# Nanobody substitutions against a Novosphingobium sigma factor domain protein

The target is an RNA polymerase sigma factor 70 region 4 type 2 domain-containing protein from Novosphingobium.

Target sequence: MSRQPSRRALLRAERRGLSRMTPFQREVFLTLRIETVSYAELARHHGVGVGEIETAFTQALLILMRCVREREPWWRRLWPW

Starting nanobody, numbered sequentially along the chain: QVKLEESGGGLVQAGGSLRLSCAASGSIRSITTMGWFRQAPGKEREFVADISSLLLTEYYADSVKGRFTIYRDNYKNTVYLQMNSLKPEDTAVYYCNAYDVVNDRDYWGQGTQVTVSS

Modelled complex:
């Protein structure tokens, strides 16, 4: 029962997590993690308050962390998505 | 299109150090994991290390744990591999790899030679 999944299992969990996010959550999460864009800039771009960006990011991160902690059924190892 | 530009390879004595760099440019927004693979003559390409931008998780091959360190500079969109305590067995062409999670696609650099002499 490793606290850290195998490299391939992490990649699969990340894909699952992104697929479970709403489009808005996914957009916010990817932008904030990969690009150097501020919360305020992203809020202006989407026409929402900074609090909405913060909430979407937090919800996206929680979705992803849950997917990483899930036990994979044995058949999922045979399916590389 | 994503382009990867590697640098930092060369010849070094056993026990020495090198730092590899890989700069990513282009459509990098969905590039969630960057890292390094290597291939020695007559052997298959093998995983060395990577780092996920989503969860900031680092992975290392057992053969390099404790000697190599991977890290990323987000402002430069560059991943680094600090290689310490180099051994002749580390001699290989090192390839930068970038993973696009949205398109489930790998991108590869051209490779940089690392040679460790005894």
């Amino acid at each position: 029962m490793s606290r850290q999944p195998s490299r391939r299992a992490l990649l699969r969990a990340e894909r699952r997590g992104l697929s479970r996010m709403t489009p808005f959550q996914r957009e916010v999460f990817l932008t904030l993690r990969i690009e150097t864009v501020s919360y305020a800039e992203l809020a202006r771009h989407h026409g929402v308050g900074v609090g909405e960006i913060e909430t979407a990011f937090t919800q996206a991160l929680l979705i992803l962390m849950r997917c990483v902690r899930e036990r994979e059924p044995w058949w999922r190892r045979l399916w590389p998505w | 299109q994503v382009k990867l530009e590697e640098s930092g390879g060369g010849l070094v004595q056993a026990g020495g150090s090198l730092r590899l760099s890989c700069a990513a440019s282009g459509s990098i927004r969905s590039i969630t994991t960057m890292g390094w693979f290597r291939q020695a003559p007559g052997k298959e390409r093998e995983f060395v290390a990577d780092i996920s931008s989503l969860l900031l998780t680092e992975y290392y091959a057992d053969s390099v744990k404790g000697r190599f360190t991977i890290y990323r500079d987000n402002y430069k969109n560059t991943v680094y591999l600090q290689m310490n305590s180099l051994k002749p067995e580390d001699t290989a062409v090192y390839y930068c790899n970038a993973y696009d999670v949205v398109n489930d696609r790998d991108y590869w650099g051209q490779g940089t030679q690392v040679t460790v002499s005894s």

All structures here are computed, so every effect on binding is a prediction, not a measurement.

## Design 1: T32Q

Problem: The starting nanobody is the first reference. What does T32Q, in CDR1, do to predicted affinity?

Solution: Predicted affinity decreases, and the reference stays. The binder's Thr32 only grazes target Glu14, Leu30 and Ile34. Gln32 packs against target Leu11 and hydrogen-bonds to its backbone and to Glu14. These added contacts bring no benefit, which suggests that a longer side chain fits poorly here.

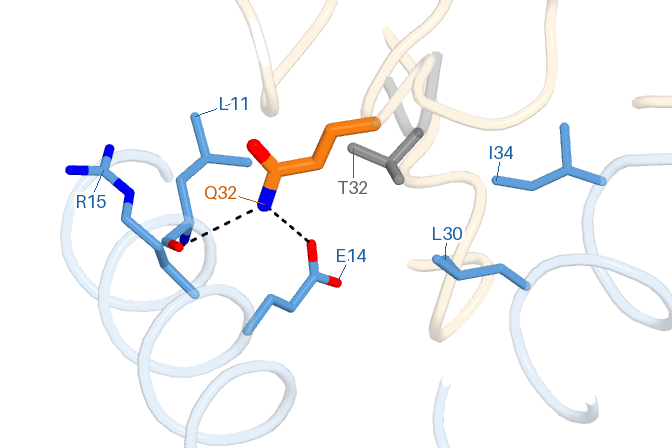
T32Q, with the old side chain in gray, the new one in orange, and target Leu11, Glu14, Arg15, Leu30 and Ile34 in blue. The close-ups each come from a single predicted structure, whose polar contacts are dashed; only those that persist from model to model count as bonds in the text.

## Design 2: S52T

Problem: How does the complex respond to S52T in CDR2?

Solution: The substitution is predicted to destabilize the complex and is dropped. Serine and threonine both hydrogen-bond to target Glu14, so the contacts do not explain the loss. Threonine's branched shape may be awkward in this spot.

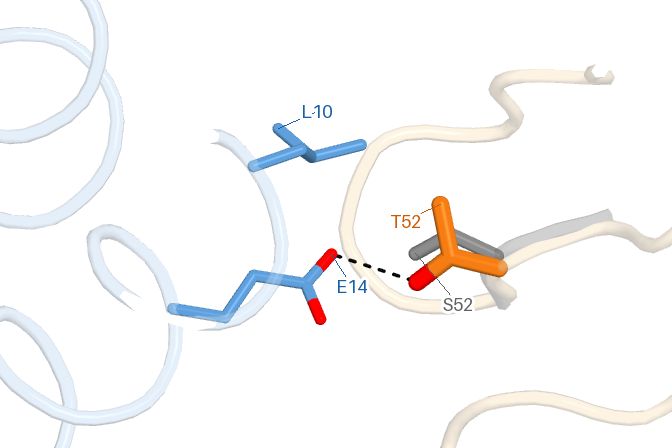
S52T beside target Leu10 and Glu14.

## Design 3: R29S

Problem: What follows when R29S removes a positive charge from CDR1?

Solution: Predicted affinity is about the same, so the reference stands. The binder's Arg29 forms salt bridges with target Glu27 and Glu35 and a hydrogen bond to target Thr31, whereas Ser29 hardly reaches the surface. Those polar contacts appear dispensable, perhaps because water satisfies the same groups nearly as well.

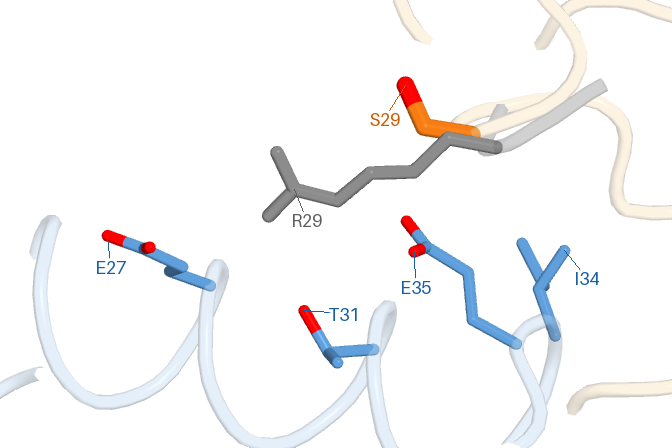
R29S with target Glu27, Thr31, Ile34 and Glu35.

## Design 4: E58F

Problem: E58F puts an aromatic ring in CDR2. Does predicted affinity move?

Solution: It is essentially unchanged, and the substitution is not kept. The binder's Glu58 only brushes target Gln4. Phe58 hydrogen-bonds to that residue through its backbone, but the ring finds nothing to pack against. Elsewhere, binder Arg29 loses its bonds to target Thr31 and Glu35.

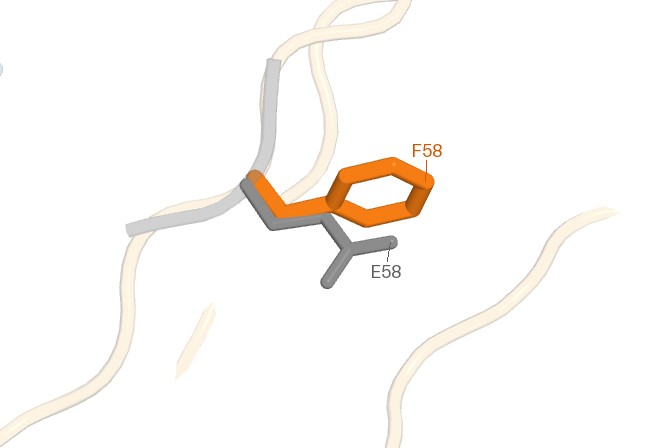
E58F, with no target residue near enough to be drawn.

## Design 5: V101T

Problem: What is the effect of V101T in CDR3?

Solution: Predicted affinity holds steady, and the reference is retained. Threonine is shaped much like valine and preserves the packing on target Arg15 and Leu18. It adds a backbone hydrogen bond to Arg15, while binder Asp104 loses its salt bridge to that arginine. The changes may offset each other.

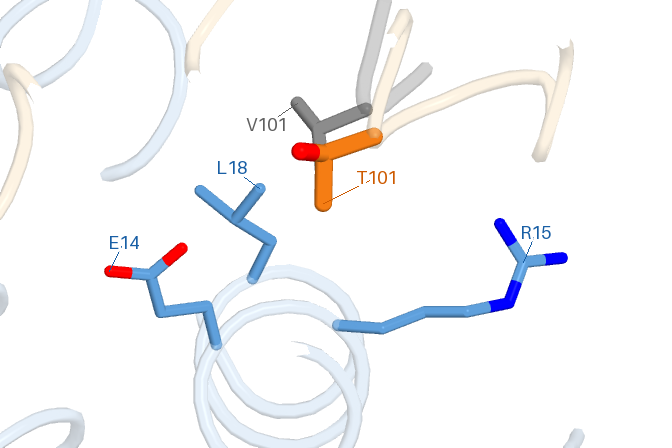
V101T near target Glu14, Arg15 and Leu18.

## Design 6: T32R

Problem: How does T32R, in CDR1, compare with the reference?

Solution: This design is a much poorer predicted binder and is set aside. Where threonine makes only glancing contact, Arg32 packs on target Leu11 and Glu14 and forms a salt bridge with the glutamate. However, binder Leu54 loses its packing on target Leu64. As with glutamine, extra length may disturb the surrounding fit.

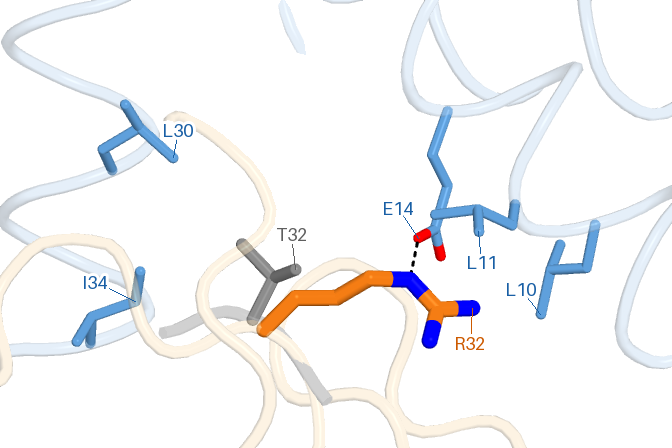
T32R among target Leu10, Leu11, Glu14, Leu30 and Ile34.

## Design 7: D104T

Problem: What happens when D104T removes a negative charge from CDR3?

Solution: Predicted affinity shows no clear change, so the reference stays. The salt bridge from binder Asp104 to target Arg15 gives way to a hydrogen bond and packing from Thr104. A neutral polar partner seems to serve this arginine about equally well.

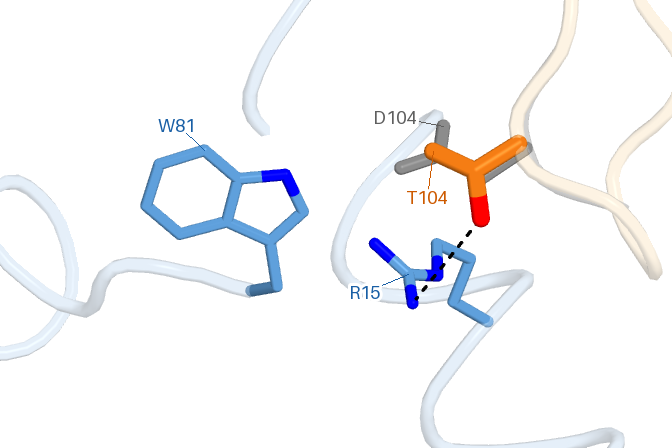
D104T with target Arg15 and Trp81.

## Design 8: S52D

Problem: S52D adds a negative charge to CDR2. How does the design fare?

Solution: Predicted affinity increases, and this design becomes the reference. The local contact does not explain why, since serine's hydrogen bond to target Glu14 is replaced by two like charges close together.

The benefit may come from rearrangement nearby. Binder Asp50 gains a salt bridge to target Arg3, binder Phe47 shifts from target Arg7 to Arg3, and binder Leu54 gains packing on target Arg33. An extra acid plausibly suits the target's arginine-rich N-terminal stretch.

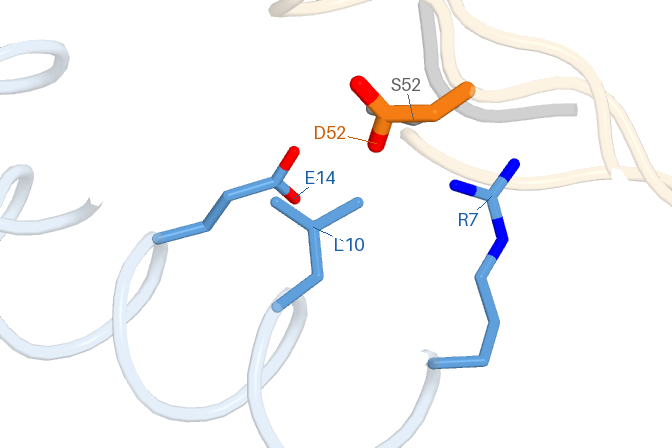
S52D beside target Arg7, Leu10 and Glu14.

## Design 9: S30L, L54F and L55V

Problem: What results from combining S30L in CDR1 with L54F and L55V in CDR2?

Solution: Predicted affinity is far lower, and none of the substitutions is kept. The binder's new Leu30 reaches target Leu30. Phe54 adds packing on target Leu18 and Leu30 but lacks the backbone hydrogen bond that Leu54 makes to target Arg33. Val55 keeps target Leu10 and trades Leu64 for Met65. The reshaped side chains may fit this largely hydrophobic patch less well, but no single substitution can be blamed.

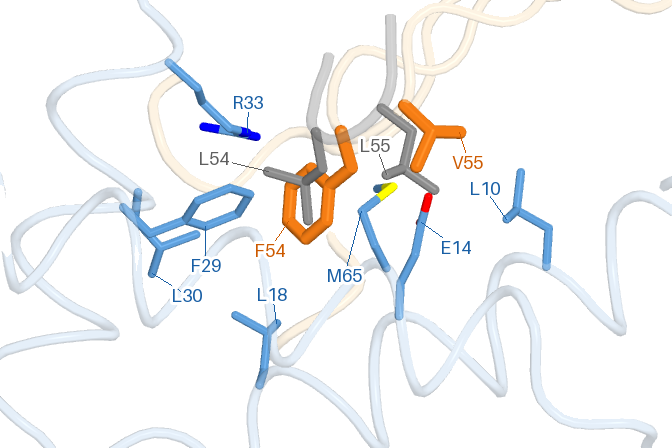
L54F and L55V with target Leu10, Glu14, Leu18, Phe29, Leu30, Arg33 and Met65.

## Design 10: T57S

Problem: Does T57S, in CDR2, alter predicted affinity?

Solution: Predicted affinity is comparable, and the reference stands. Both residues hydrogen-bond to target Arg7 through backbone and side chain, so threonine's methyl group appears to add little.

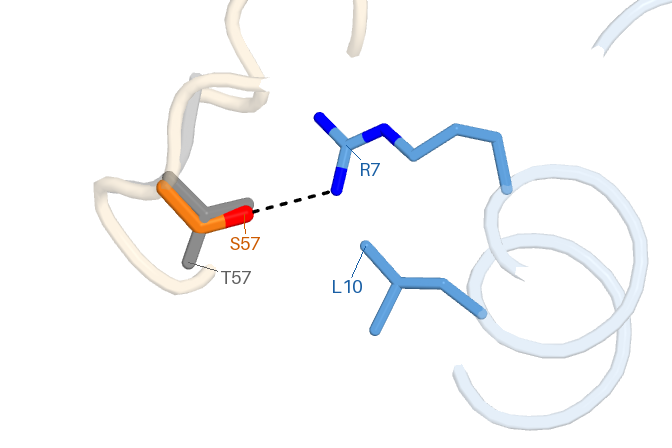
T57S near target Arg7 and Leu10.

## Design 11: I31L, L56G and E58T

Problem: What is the joint effect of I31L in CDR1 and L56G and E58T in CDR2?

Solution: Together they are predicted to destabilize the complex, and they are discarded. The binder's Leu31 gains a backbone hydrogen bond to target Arg33, but Gly56 gives up leucine's packing on that arginine. Binder position 58 stays peripheral, and binder Asp50 loses its salt bridge to target Arg3. Lost packing and glycine's flexibility could contribute, though the substitutions are not tested separately.

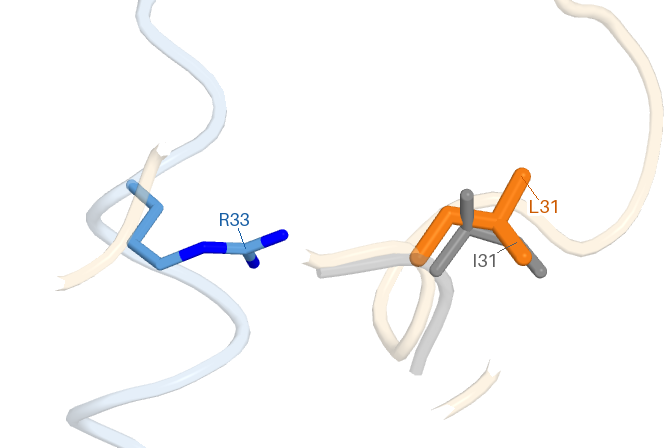
I31L beside target Arg33.

## Design 12: L55N

Problem: L55N makes a CDR2 position polar. What does the model predict?

Solution: Predicted affinity decreases sharply, so the leucine stays. The binder's Leu55 packs on target Leu10 and Leu64, while Asn55 holds no lasting contact. Binder Leu54 also loses its backbone hydrogen bond to target Arg33, although binder Arg29, Ile31 and Ser53 gain bonds to that residue. These apparently cannot replace a hydrophobic side chain resting against the target's leucines.

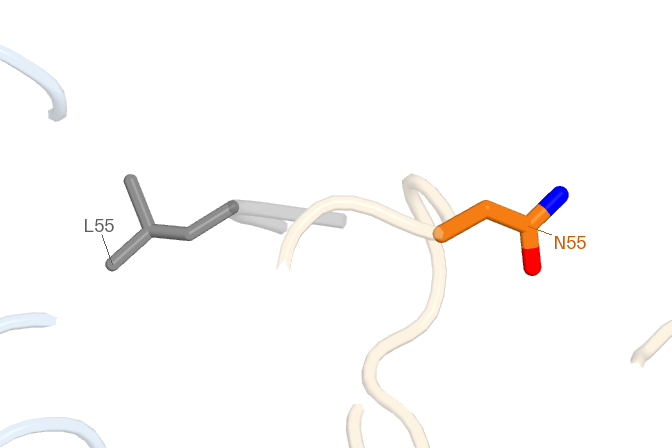
L55N, with the old binder overlaid on the new pose and no target residue near enough to be drawn.

## Design 13: D52R

Problem: What does reversing a CDR2 charge with D52R do?

Solution: Predicted affinity is lower, and the aspartate is retained. The binder's Arg52 removes the like-charge pairing with target Glu14 and packs on target Arg7 and Leu10, but binder Asp50 loses its salt bridge to target Arg3. The nearby target arginines may matter more than Glu14 in deciding which charge suits this position.

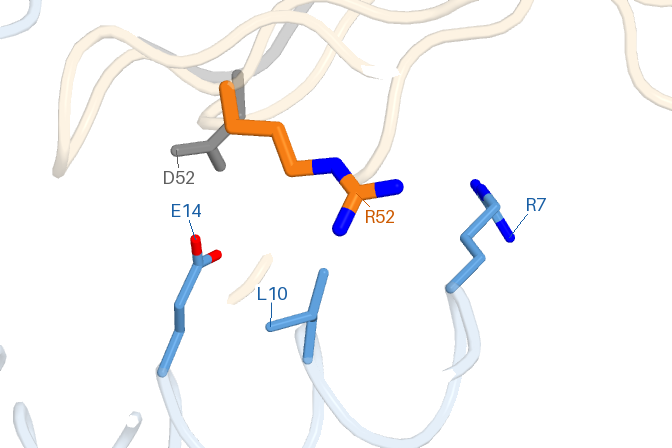
D52R with target Arg7, Leu10 and Glu14.

## Design 14: T32S

Problem: How does T32S, in CDR1, affect the complex?

Solution: It is predicted to stabilize the complex, and this design, which also carries S52D, becomes the reference. Like threonine, Ser32 only skims the target. Binder Leu54 gains packing on target Ile34 while losing it on Arg33 and Leu64. The contacts offer no clear cause, but the results with glutamine and arginine suggest that a small residue lets its neighbors settle better.

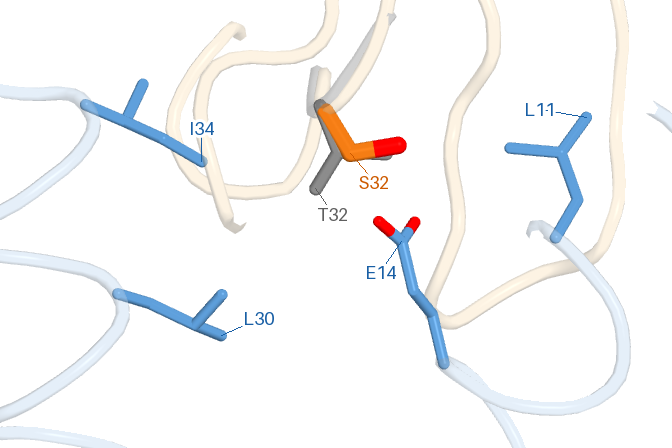
T32S near target Leu11, Glu14, Leu30 and Ile34.

## Design 15: Y99F

Problem: Y99F removes a hydroxyl group from CDR3. What is the consequence?

Solution: The design is a far poorer predicted binder, and the tyrosine stays. Both rings pack on target Leu11, so the contacts leave this large loss unexplained. The hydroxyl may suit the polar surroundings or support the loop's shape.

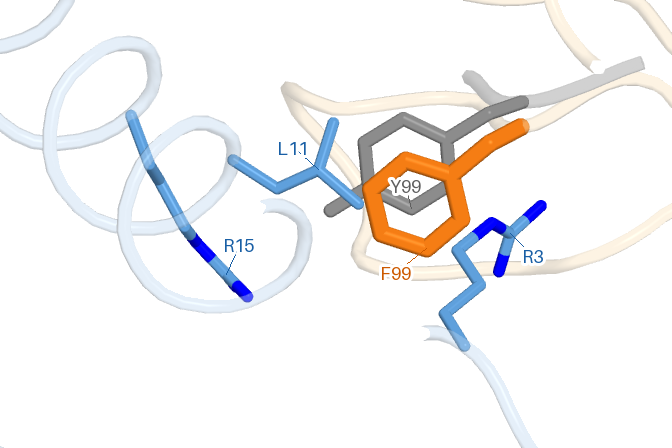
Y99F with target Arg3, Leu11 and Arg15.

## Design 16: I28L, T57K and V101I

Problem: How do I28L in CDR1, T57K in CDR2 and V101I in CDR3 perform together?

Solution: Predicted affinity is higher, and all three pass into the new reference. Binder position 28 still barely meets target Ile34, and Lys57 abandons threonine's hydrogen bonds to target Arg7. Ile101 keeps the packing on target Arg15 and Leu18, loses it on Glu14 and adds a backbone hydrogen bond to Arg15.

Elsewhere, binder Thr33 gains a hydrogen bond to target Arg7, and binder Phe37 and Phe47 gain packing on target Arg3 and Gln4, respectively. Some packing is lost, including that of binder Leu55 on target Leu64. The gain cannot be assigned to any one substitution.

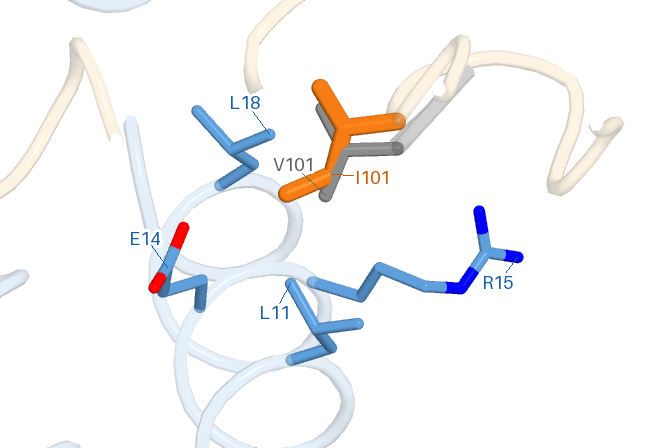
V101I beside target Leu11, Glu14, Arg15 and Leu18.

## Design 17: S32K

Problem: What does S32K, in CDR1, do to predicted affinity?

Solution: Predicted affinity decreases greatly, so the serine is kept. Unlike serine, Lys32 packs on target Leu11 and Glu14 and forms a salt bridge with the latter. Meanwhile, the new contacts of binder Thr33, Phe37 and Phe47 with target Arg7, Arg3 and Gln4 disappear. A long side chain again seems to gain local contacts at the expense of the wider fit.

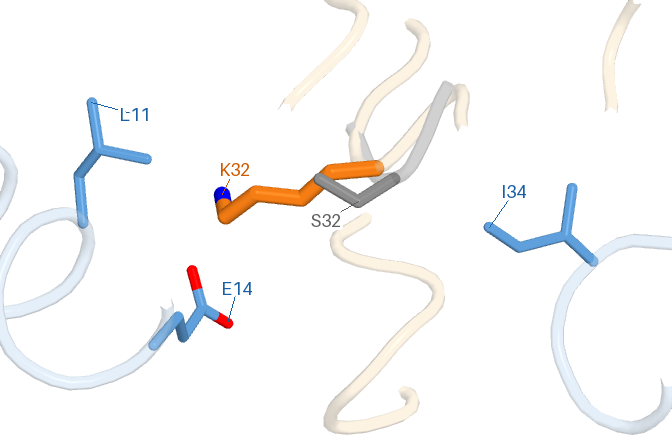
S32K with target Leu11, Glu14 and Ile34.

## Design 18: Y99D

Problem: How does Y99D, in CDR3, compare with the reference?

Solution: Predicted affinity is lower, and the reference stands. The binder's Asp99 exchanges tyrosine's packing on target Leu11 for a salt bridge to target Arg15, and binder Thr33 loses its hydrogen bond to target Arg7. Since phenylalanine also fares poorly, the position may need both a ring and a polar tip.

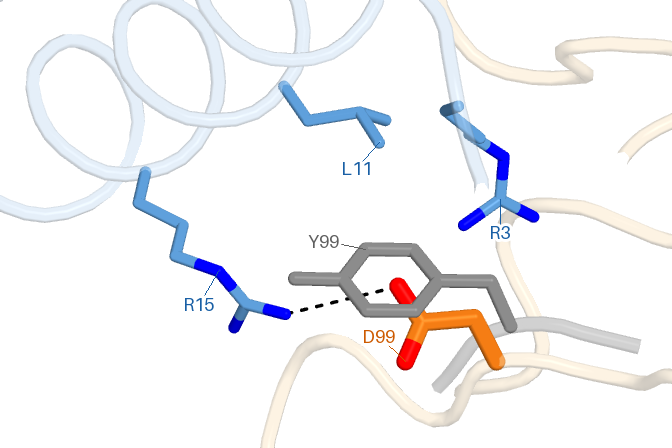
Y99D near target Arg3, Leu11 and Arg15.

## The final design

Design 16 is the best overall. It carries I28L, T32S, S52D, T57K and V101I, its modeled interface is confident, and its predicted affinity is far higher than that of the starting nanobody.

Final sequence: QVKLEESGGGLVQAGGSLRLSCAASGSLRSISTMGWFRQAPGKEREFVADIDSLLLKEYYADSVKGRFTIYRDNYKNTVYLQMNSLKPEDTAVYYCNAYDIVNDRDYWGQGTQVTVSS

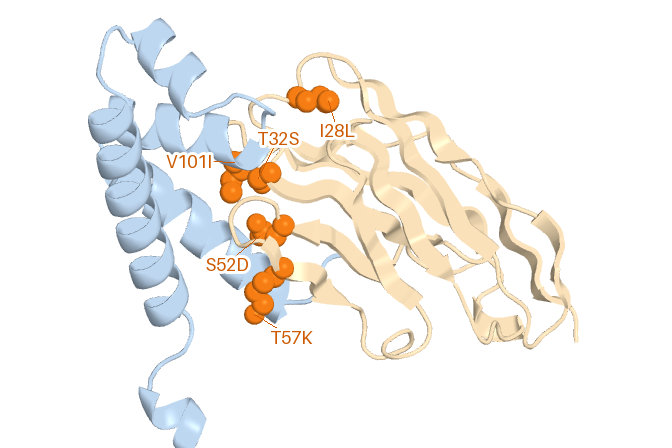
The whole final complex, with the target in pale blue, the binder in pale orange and the side chains that differ from the start as orange spheres.

## What this target wants from a binder

The predictions favor acidic residues facing the target's N-terminal arginines. In the final model, binder Asp50 and Asp52 form salt bridges with target Arg7, and binder Asp106 pairs with target Arg3. Binder Phe37, Phe47 and Tyr59 pack along the same stretch. Of these positions only 52 is varied, and there aspartate is preferred to serine, threonine and arginine.

They also favor hydrophobic side chains in CDR2. Binder Leu54 lies against target Phe29, Leu30 and Ile34, and binder Leu56 against target Arg33. Binder Leu55, which ends up against target Glu14, has the most direct support, because asparagine there is very costly. In CDR3, the models prefer tyrosine at 99, over target Leu11, and accept a branched side chain at 101, against target Arg15 and Leu18.

Binder position 32 does best when small, as serine, while positions 29, 57, 58 and 104 tolerate the single substitutions tried. The predictions argue against long side chains at 32, a positive charge at 52, asparagine at 55 and replacing Tyr99, even where the change adds a hydrogen bond or salt bridge.